Mutations in an antibody Fv modelled against 6-carboxy-5,6,7,8-tetrahydropterin synthase

The target was 6-carboxy-5,6,7,8-tetrahydropterin synthase from Novosphingobium (residues written without a prefix): MTKALTGASAILQVAHTGPDGRLHGHTYEVTGWWEGEPCAVEMQARLQSWLEKFDHQSLPPRMSRAEDIGRQCMMALGCTAVDVNRPLERLYARIEP

The starting Fv (heavy chain H: and light chain L:, each numbered sequentially) was: VH: EVQLQQSGAEIVRSGASVKLSCAASGFTFNNYDIHWVKQRPEQGLEWIGWIFDAADFDAYAPKFQGKATMTADTSSNTAYLQLSRLTSEDTAVYFCNGADVLSVSRDRGYWGQGTTLTVSS VL: DVLMTQTPLSLPVSLGDQASISCRSSQSLLNSFGKYRLEWYLQKPGQSPKLLIYKASNRASGVPDRFSGSGSGTDFTLKISRVEAEDLGVYYCFQNLFNSQTFGGGTKLEIK

Computed backbone of the complex, before any changes:
């Protein structure tokens, strides 16, 4: 029996104040992966709804790292794995249980 | 069905602290964020902040940083608002509001009935 | 903080009239998904606020179709096509795009 993971991605745009006191913007590509073959379109809608909370907001220090965003996403959406990437900067984070 | 039940009215002396509660049924806090809203007598609504229980994630309006502390207890599905160094300016009704983080439509947000806090001298 | 300015502060109407309430934000409320993060609430005396409109123009579940929201950028409007007695109360706009979320000052809808 093959094991399938259903994936869905969405964009997160945030800003935060760096150590130099300047406002910095980041664009993340967040991908959730689920077991159990849920509907991909439904999972994408849930992912987008969750990410919308943080869109254009200054993230608190506890969510300043890609890995922290990924842990929050996994807990909130029940993902088996989460990728939180900045591909233009070639920076990748993957969160697994 | 989601319900938010807030703790009863409080009368507290100036300078003290108080902890107000908002108990949820019909959901778990890892699926909902909780907002707190203040309304002084015959005045408008003020947003205090929000907490996302599962993540120990919160954000406060600048006016309430240092005044308010939001916490949650997943085992009892209860959110808390602690207000410190109370003054007459803290006399108000405090509402909690929960929204399903997994719903594509946040239009199903639920409100507690409000808790009246009176700060006496 | 984003300032949310509502006008008028008080809006006396007769039953059956159209009512229009304005909300202006100090910054655009457009998010990365092309949605305006603007909500409208009604608070009746002695009650908790109740959501009427989300994302500027979407009616919440159970809200009559005589309520409509419109607007873009920084300027938003709530209209009630035919005011009924149950519509009386204070209306608030609310922005939830930015980290510090803010209510407008409120508009009291009352009978002449």
């Amino acid at each position: 029996m093959t094991k399938a993971l259903t994936g869905a991605s969405a964009i997160l745009q945030v800003a935060h104040t760096g150590p130099d006191g300047r406002l910095h913007g980041h664009t993340y590509e967040v991908t959730g992966w689920w077991e159990g073959e849920p509907c991909a379109v439904e999972m994408q809608a849930r992912l987008q709804s969750w990410l919308e909370k943080f869109d254009h907001q200054s993230l608190p220090p506890r969510m300043s790292r890609a890995e922290d965003i990924g842990r929050q996403c996994m807990m909130a959406l029940g993902c088996t794995a989460v990728d939180v990437n900045r591909p233009l900067e070639r920076l990748y984070a993957r969160i697994e249980p | 069905e989601v319900q938010l039940q807030q703790s009863g009215a409080e009368i507290v002396r100036s300078g003290a602290s108080v902890k107000l509660s908002c108990a949820a049924s019909g959901f778990t806090f890892n699926n909902y964020d909780i907002h707190w809203v203040k309304q002084r007598p015959e005045q408008g609504l003020e947003w205090i902040g929000w907490i996302f229980d599962a993540a120990d994630f919160d954000a406060y309006a600048p006016k309430f940083q240092g005044k308010a502390t939001m916490t949650a207890d997943t085992s009892s599905n209860t959110a808390y608002l602690q207000l410190s160094r109370l003054t007459s300016e803290d006399t108000a009704v405090y509402f909690c509001n929960g929204a399903d983080v997994l719903s594509v439509s946040r239009d199903r947000g639920y409100w507690g009935q409000g808790t009246t806090l009176t700060v006496s001298s | 903080d984003v300032l949310m300015t509502q006008t008028p502060l008080s809006l006396p109407v007769s039953l059956g009239d159209q009512a229009s309430i304005s909300c202006r934000s100090s910054q655009s409320l457009l998010n990365s998904f092309g949605k305006y993060r603007l909500e409208w609430y009604l608070q009746k005396p002695g009650q908790s606020p109740k959501l009427l409109i989300y994302k500027a123009s979407n009616r919440a579940s159970g809200v009559p179709d005589r309520f409509s929201g419109s607007g873009s950028g920084t300027d938003f409007t709530l209209k009630i096509s035919r005011v009924e007695a149950e519509d009386l109360g204070v209306y608030y706009c609310f922005q939830n795009l930015f980290n510090s979320q803010t209510f407008g000052g409120g508009t009291k809808l009352e009978i002449k």

All structures and binding effects were predicted by computation, and none was measured experimentally.

1. With H:L102I, H:V104L and H:R106K in CDR-H3, predicted binding was essentially unchanged, and the starting design remained the parent sequence. H:I102 added W50 to its contact with L77, and H:L104 reached R46 as well as A45. H:K106 no longer placed a positive charge beside K53. These apparently favorable changes brought no net gain.

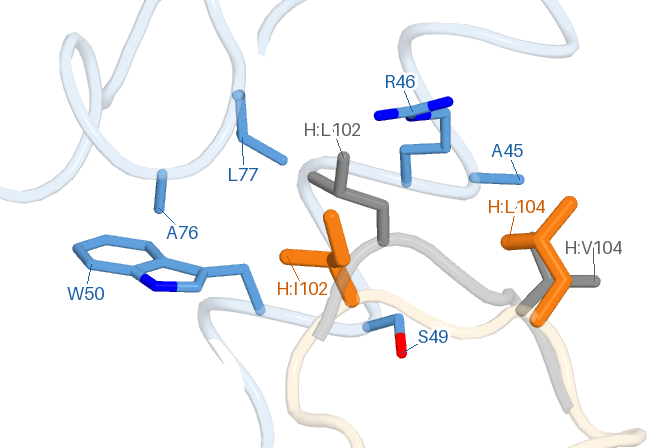
H:L102I and H:V104L near A45, R46, W50 and L77, with old side chains gray, new ones orange and target residues blue. Here and below, any dashes link polar atoms that lie close in one sampled model; the text goes by what most predictions agree on, which may be fewer bonds.

2. Combining H:A55V in CDR-H2 with L:F98G and L:N99D in CDR-L3 made the modelled interaction much stronger, and all were carried forward. Where alanine had packed only against Q72, H:V55 also met F54, P60 and M63. L:G98 kept the backbone hydrogen bond to Q57, while L:D99 made little contact. Better filling of a hydrophobic patch was a plausible, though unisolated, cause.

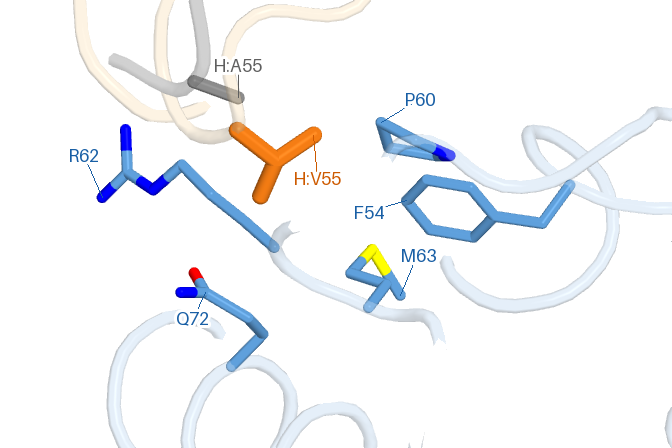
H:A55V among F54, P60, M63 and Q72, with the old binder laid onto the new pose.

3. L:F33L with L:G98Y was predicted to be deleterious and was discarded. In CDR-L1, leucine retained Q48 and E52 but lost the ring's contacts with L51 and D55. The new packing of L:Y98 against H56 apparently did not compensate.

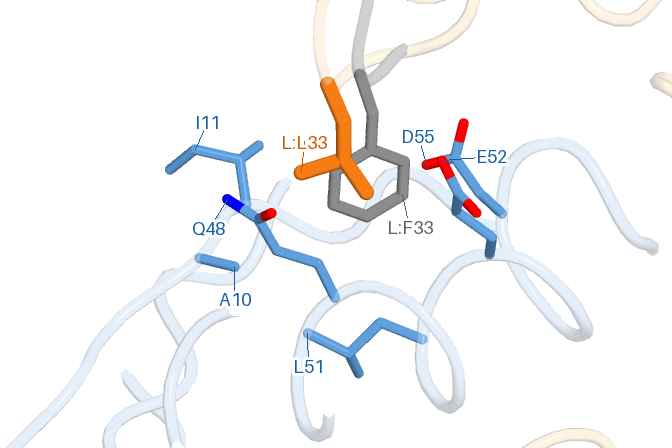
L:F33L beside Q48, L51, E52 and D55.

4. Computed binding went down with H:N31I and H:S103T, so neither was kept. H:N31, in CDR-H1, had only grazed A76, and isoleucine found no stable partner. H:T103 lost the backbone hydrogen bond to S49, perhaps because branching altered the local loop geometry.

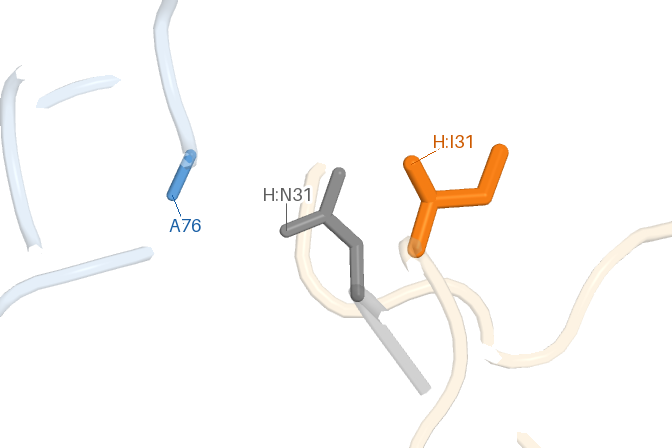
H:N31I near A76.

5. The variant carrying H:V55T, L:L97P and L:G98N ranked far lower and was dropped. No reliable pose emerged, leaving the cause uncertain. Threonine introduced a hydroxyl where valine had met hydrophobic residues, while the other mutations could have restricted the loop that contacted H56 and Q57.

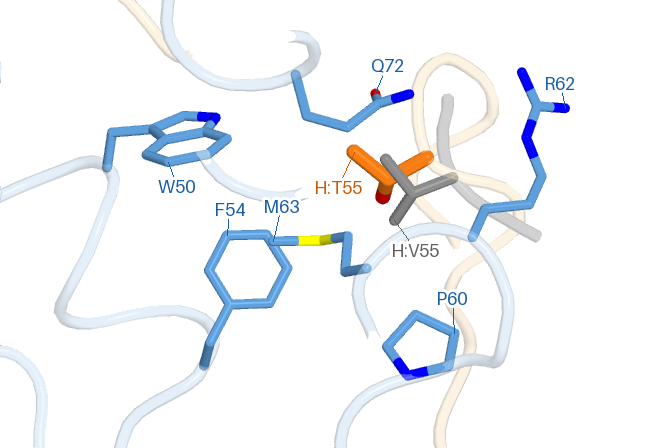
H:V55T with F54, P60, M63 and Q72.

6. H:V55D and H:D56E reduced predicted binding, and the parent sequence stood. H:E56 preserved the salt bridge with R62, and both new residues hydrogen-bonded to that arginine through their backbones. However, valine's packing against F54, P60, M63 and Q72 disappeared, suggesting that polar contacts could not replace it.

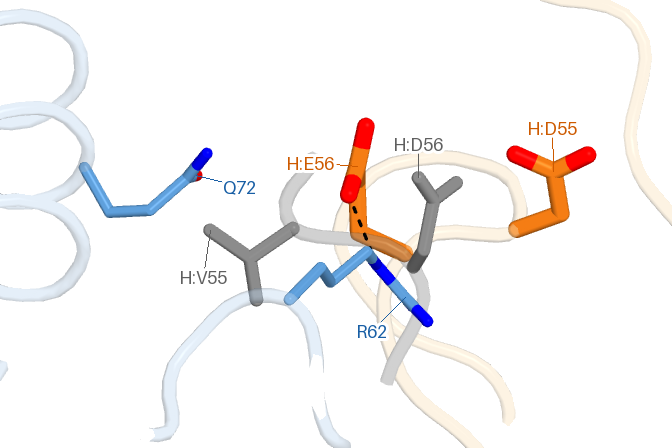
H:V55D and H:D56E near R62 and Q72, with the old binder laid onto the new pose.

7. With H:A54L, H:V55S and L:F33L, the modelled interaction became much weaker, and the variant was rejected. H:L54 lost alanine's marginal contacts, and the small, polar H:S55 lost all of valine's packing. L:L33 again missed L51 and D55, so two separate patches were depleted together.

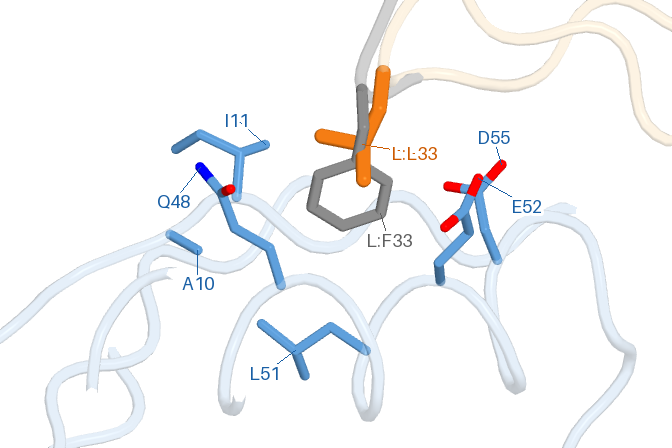
L:F33L near Q48, L51, E52 and D55.

8. H:N31Y, H:L102I and L:R37Y were predicted to be neutral together and were not adopted. H:Y31 packed against W50 and A76, while H:I102 exchanged W50 for A76 and a backbone hydrogen bond to S49. In CDR-L1, the L:R37 salt bridge with E52 became a hydrogen bond to its backbone, and L:N31 lost its bond to E52. Gains and losses may have cancelled.

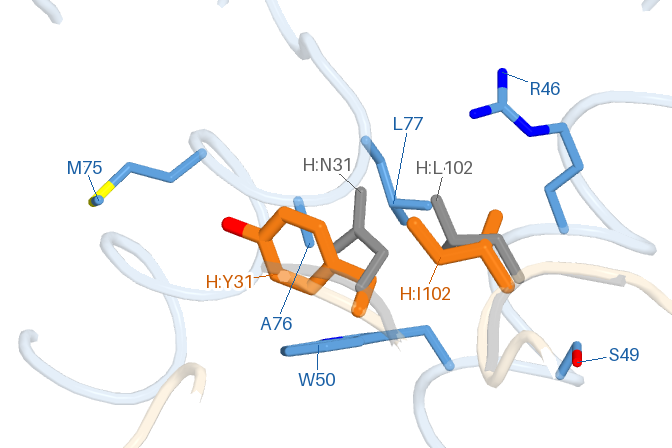
H:L102I and H:N31Y near S49, W50, A76 and L77.

9. Computed binding fell sharply with H:F52D and L:N31Q, and both were abandoned. The complex could not be placed with confidence. Aspartate removed a CDR-H2 ring that had rested on K53 and F54, and glutamine lengthened a side chain that had hydrogen-bonded to E52. Either could have been responsible.

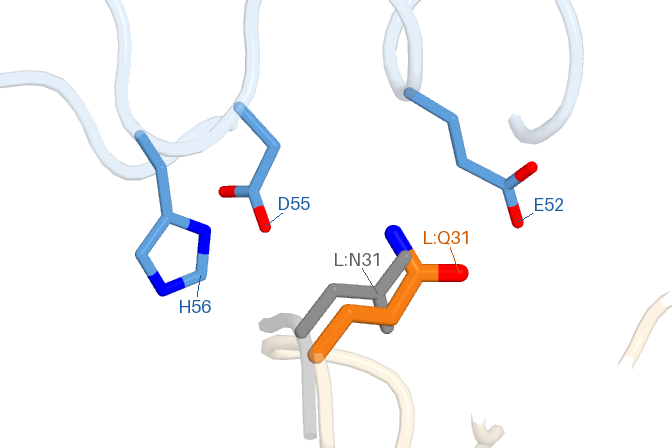
L:N31Q with E52, D55 and H56.

10. L:F33M and L:R37M improved predicted binding, giving a new parent sequence. L:M33 kept the contacts with Q48, L51, E52 and D55 and added A10, probably because its long, flexible chain reached where leucine could not. Neighboring L:S32 gained packing against I11. L:M37 only brushed E52, so the arginine's salt bridge appeared dispensable.

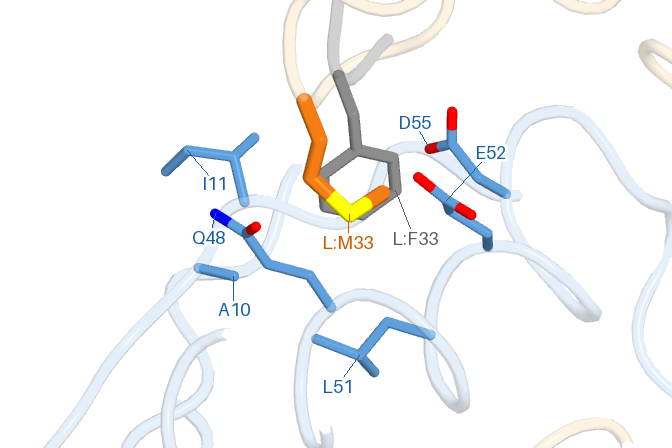
L:F33M among A10, Q48, L51, E52 and D55.

11. The variant with H:F57K and H:G109F ranked higher and became the parent sequence. In CDR-H2, lysine gave up the ring's contact with F54 but still packed against Q57 and P60, and its amine could now hydrogen-bond to the S58 backbone. Position H:109, in CDR-H3, had no consistent target contact before or after, though an indirect contribution remained possible.

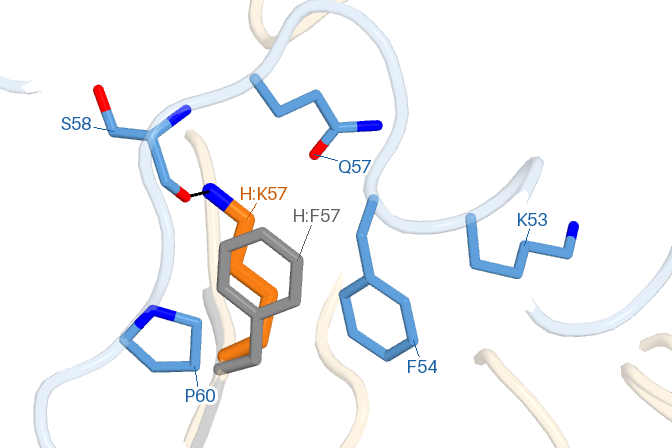
H:F57K beside F54, Q57, S58 and P60.

12. L:N31K with L:K55T was predicted to be strongly deleterious and was set aside. L:K31 bonded to the backbones of E52 and D55 in place of the E52 side chain, and L:T55, in CDR-L2, lost the salt bridge with E52. Leaving this carboxylate without either partner probably contributed.

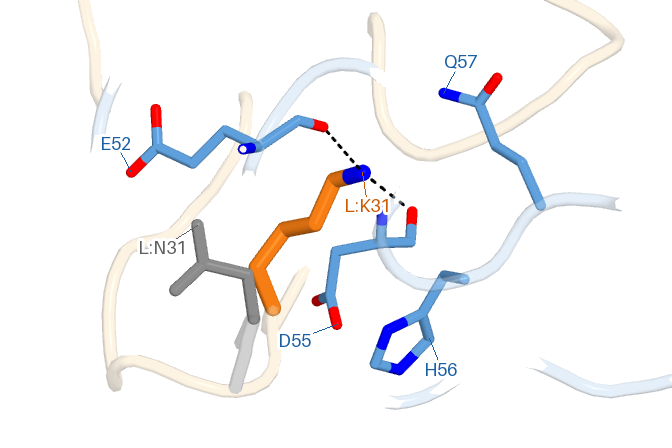
L:N31K near E52, D55 and H56.

13. Predicted binding was greatly reduced by H:D56I, L:S32Q and L:K55N, none of which was retained. H:I56 still packed against R62 but could not pair with its charge, and L:N55 lost contact with E52. The longer L:Q32 traded serine's hydrogen bonds to the Q13 and D55 side chains for bonds to the I11 and Q13 backbones. The individual costs could not be separated.

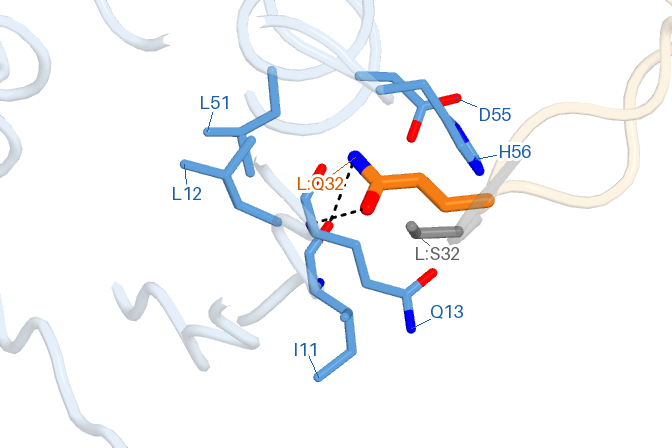
L:S32Q among I11, L12, Q13 and D55.

14. Computed binding went up with H:F52Y, H:V104P and L:D99S, and the parent sequence was updated. H:Y52 stayed against F54 while adding packing and a hydrogen bond to W50, a natural use of its new hydroxyl. H:V101 also gained packing and a backbone-to-backbone bond with W50. H:P104 retained only A45 and L:S99 only Q57, so the benefit most likely arose around W50.

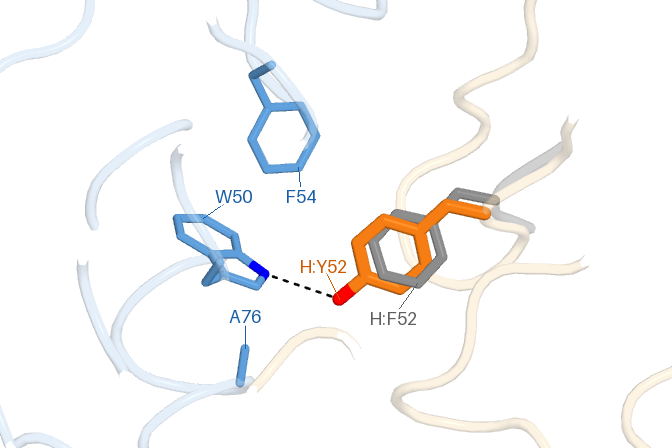
H:F52Y beside W50, F54 and A76.

15. H:D53S and H:A54T left the modelled interaction about the same and were not kept. Position H:53 had no lasting target contact in either form. H:T54 bonded to R62 through its backbone, as alanine had, which required no particular side chain.

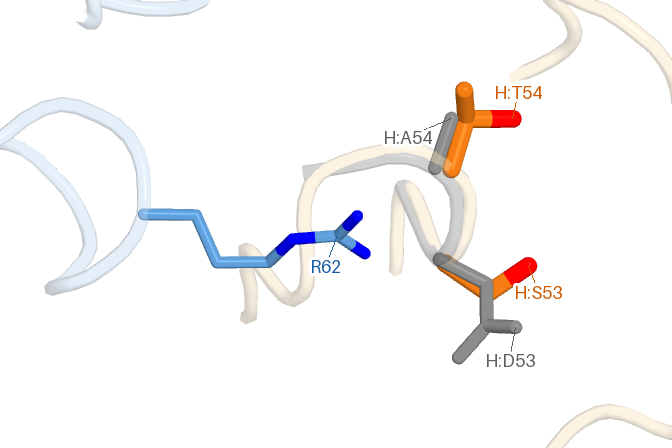
H:A54T and H:D53S near R62.

16. With H:D56G, H:D100E and H:R108E, the variant ranked level with the parent sequence, which was retained. The two CDR-H3 positions had no steady target partners before or after. Glycine lost the packing and salt bridge with R62, suggesting that this ion pair contributed little overall.

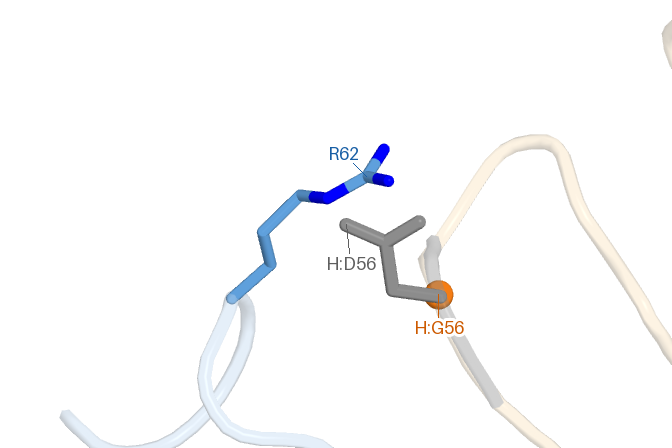
H:D56G near R62.

17. The modelled interaction was far weaker with H:Y52W, L:N31V and L:K55R, so these were discarded. H:W52 packed against W50, K53 and F54 but lacked tyrosine's hydrogen bond, and its bulk may explain why H:V55 lost M63 and Q72. L:V31 could not hydrogen-bond to E52, although L:R55 preserved the salt bridge there.

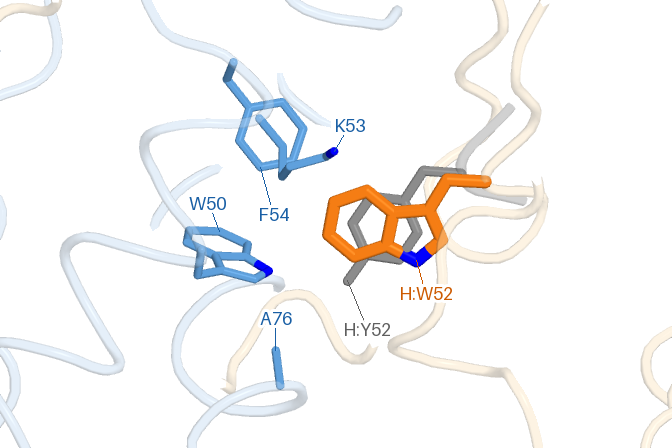
H:Y52W among W50, K53 and F54.

18. H:L102P and H:S103R lowered computed binding and were not carried forward. Proline kept L77 but lost W50, and H:V101 lost its backbone bond with W50. H:R103 gave up the bond to S49 and brought a positive charge near R46, which was probably repulsive.

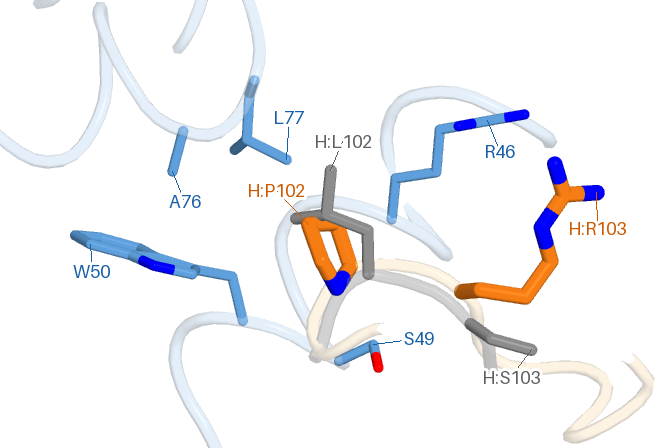
H:L102P and H:S103R near R46, S49, W50 and L77.

Variant 14 was the best overall, ranking far higher than the starting design, with a confidently predicted interface. It accumulated H:F52Y, H:A55V, H:F57K, H:V104P, H:G109F, L:F33M, L:R37M, L:F98G and L:N99S.

Its sequence was: VH: EVQLQQSGAEIVRSGASVKLSCAASGFTFNNYDIHWVKQRPEQGLEWIGWIYDAVDKDAYAPKFQGKATMTADTSSNTAYLQLSRLTSEDTAVYFCNGADVLSPSRDRFYWGQGTTLTVSS VL: DVLMTQTPLSLPVSLGDQASISCRSSQSLLNSMGKYMLEWYLQKPGQSPKLLIYKASNRASGVPDRFSGSGSGTDFTLKISRVEAEDLGVYYCFQNLGSSQTFGGGTKLEIK

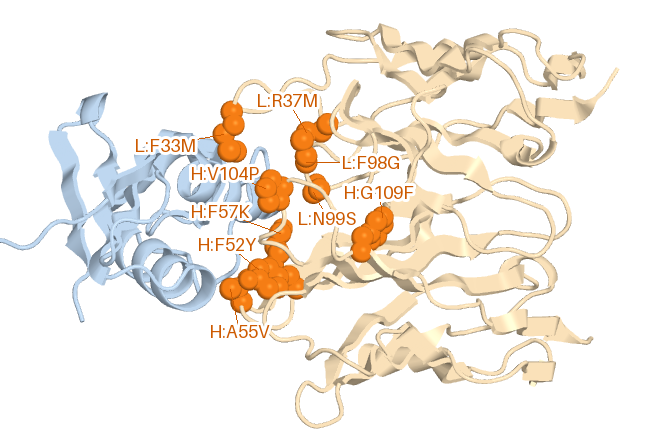
The whole final complex, with the target pale blue, the binder pale orange and side chains that differ from the start as orange spheres.

Because mutations were always combined, the preferences of this target could only be inferred. On the heavy chain, the predictions favored a compact hydrophobic valine at H:55 against F54, P60, M63 and Q72, and tyrosine at H:52 to pack and hydrogen-bond at W50. They also favored lysine at H:57 beside the Q57–P60 loop, leucine or isoleucine at H:102 against L77, and serine at H:103 by S49. The H:D33 salt bridge with K53 was present in both the starting and final designs but was never tested.

On the light chain, the predictions favored flexible methionine at L:33 between A10 and the Q48–D55 stretch, and glycine at L:98. They also supported keeping small, polar L:N31 and L:S32 against E52, Q13 and D55, with L:K55 paired to E52. The salt bridges from L:R37 and H:D56 seemed expendable. Changes to avoid, judging by the lower-ranked variants, included polar residues at H:55, aspartate or tryptophan at H:52, threonine or arginine at H:103, leucine at L:33, and replacement of L:N31, L:S32 or L:K55.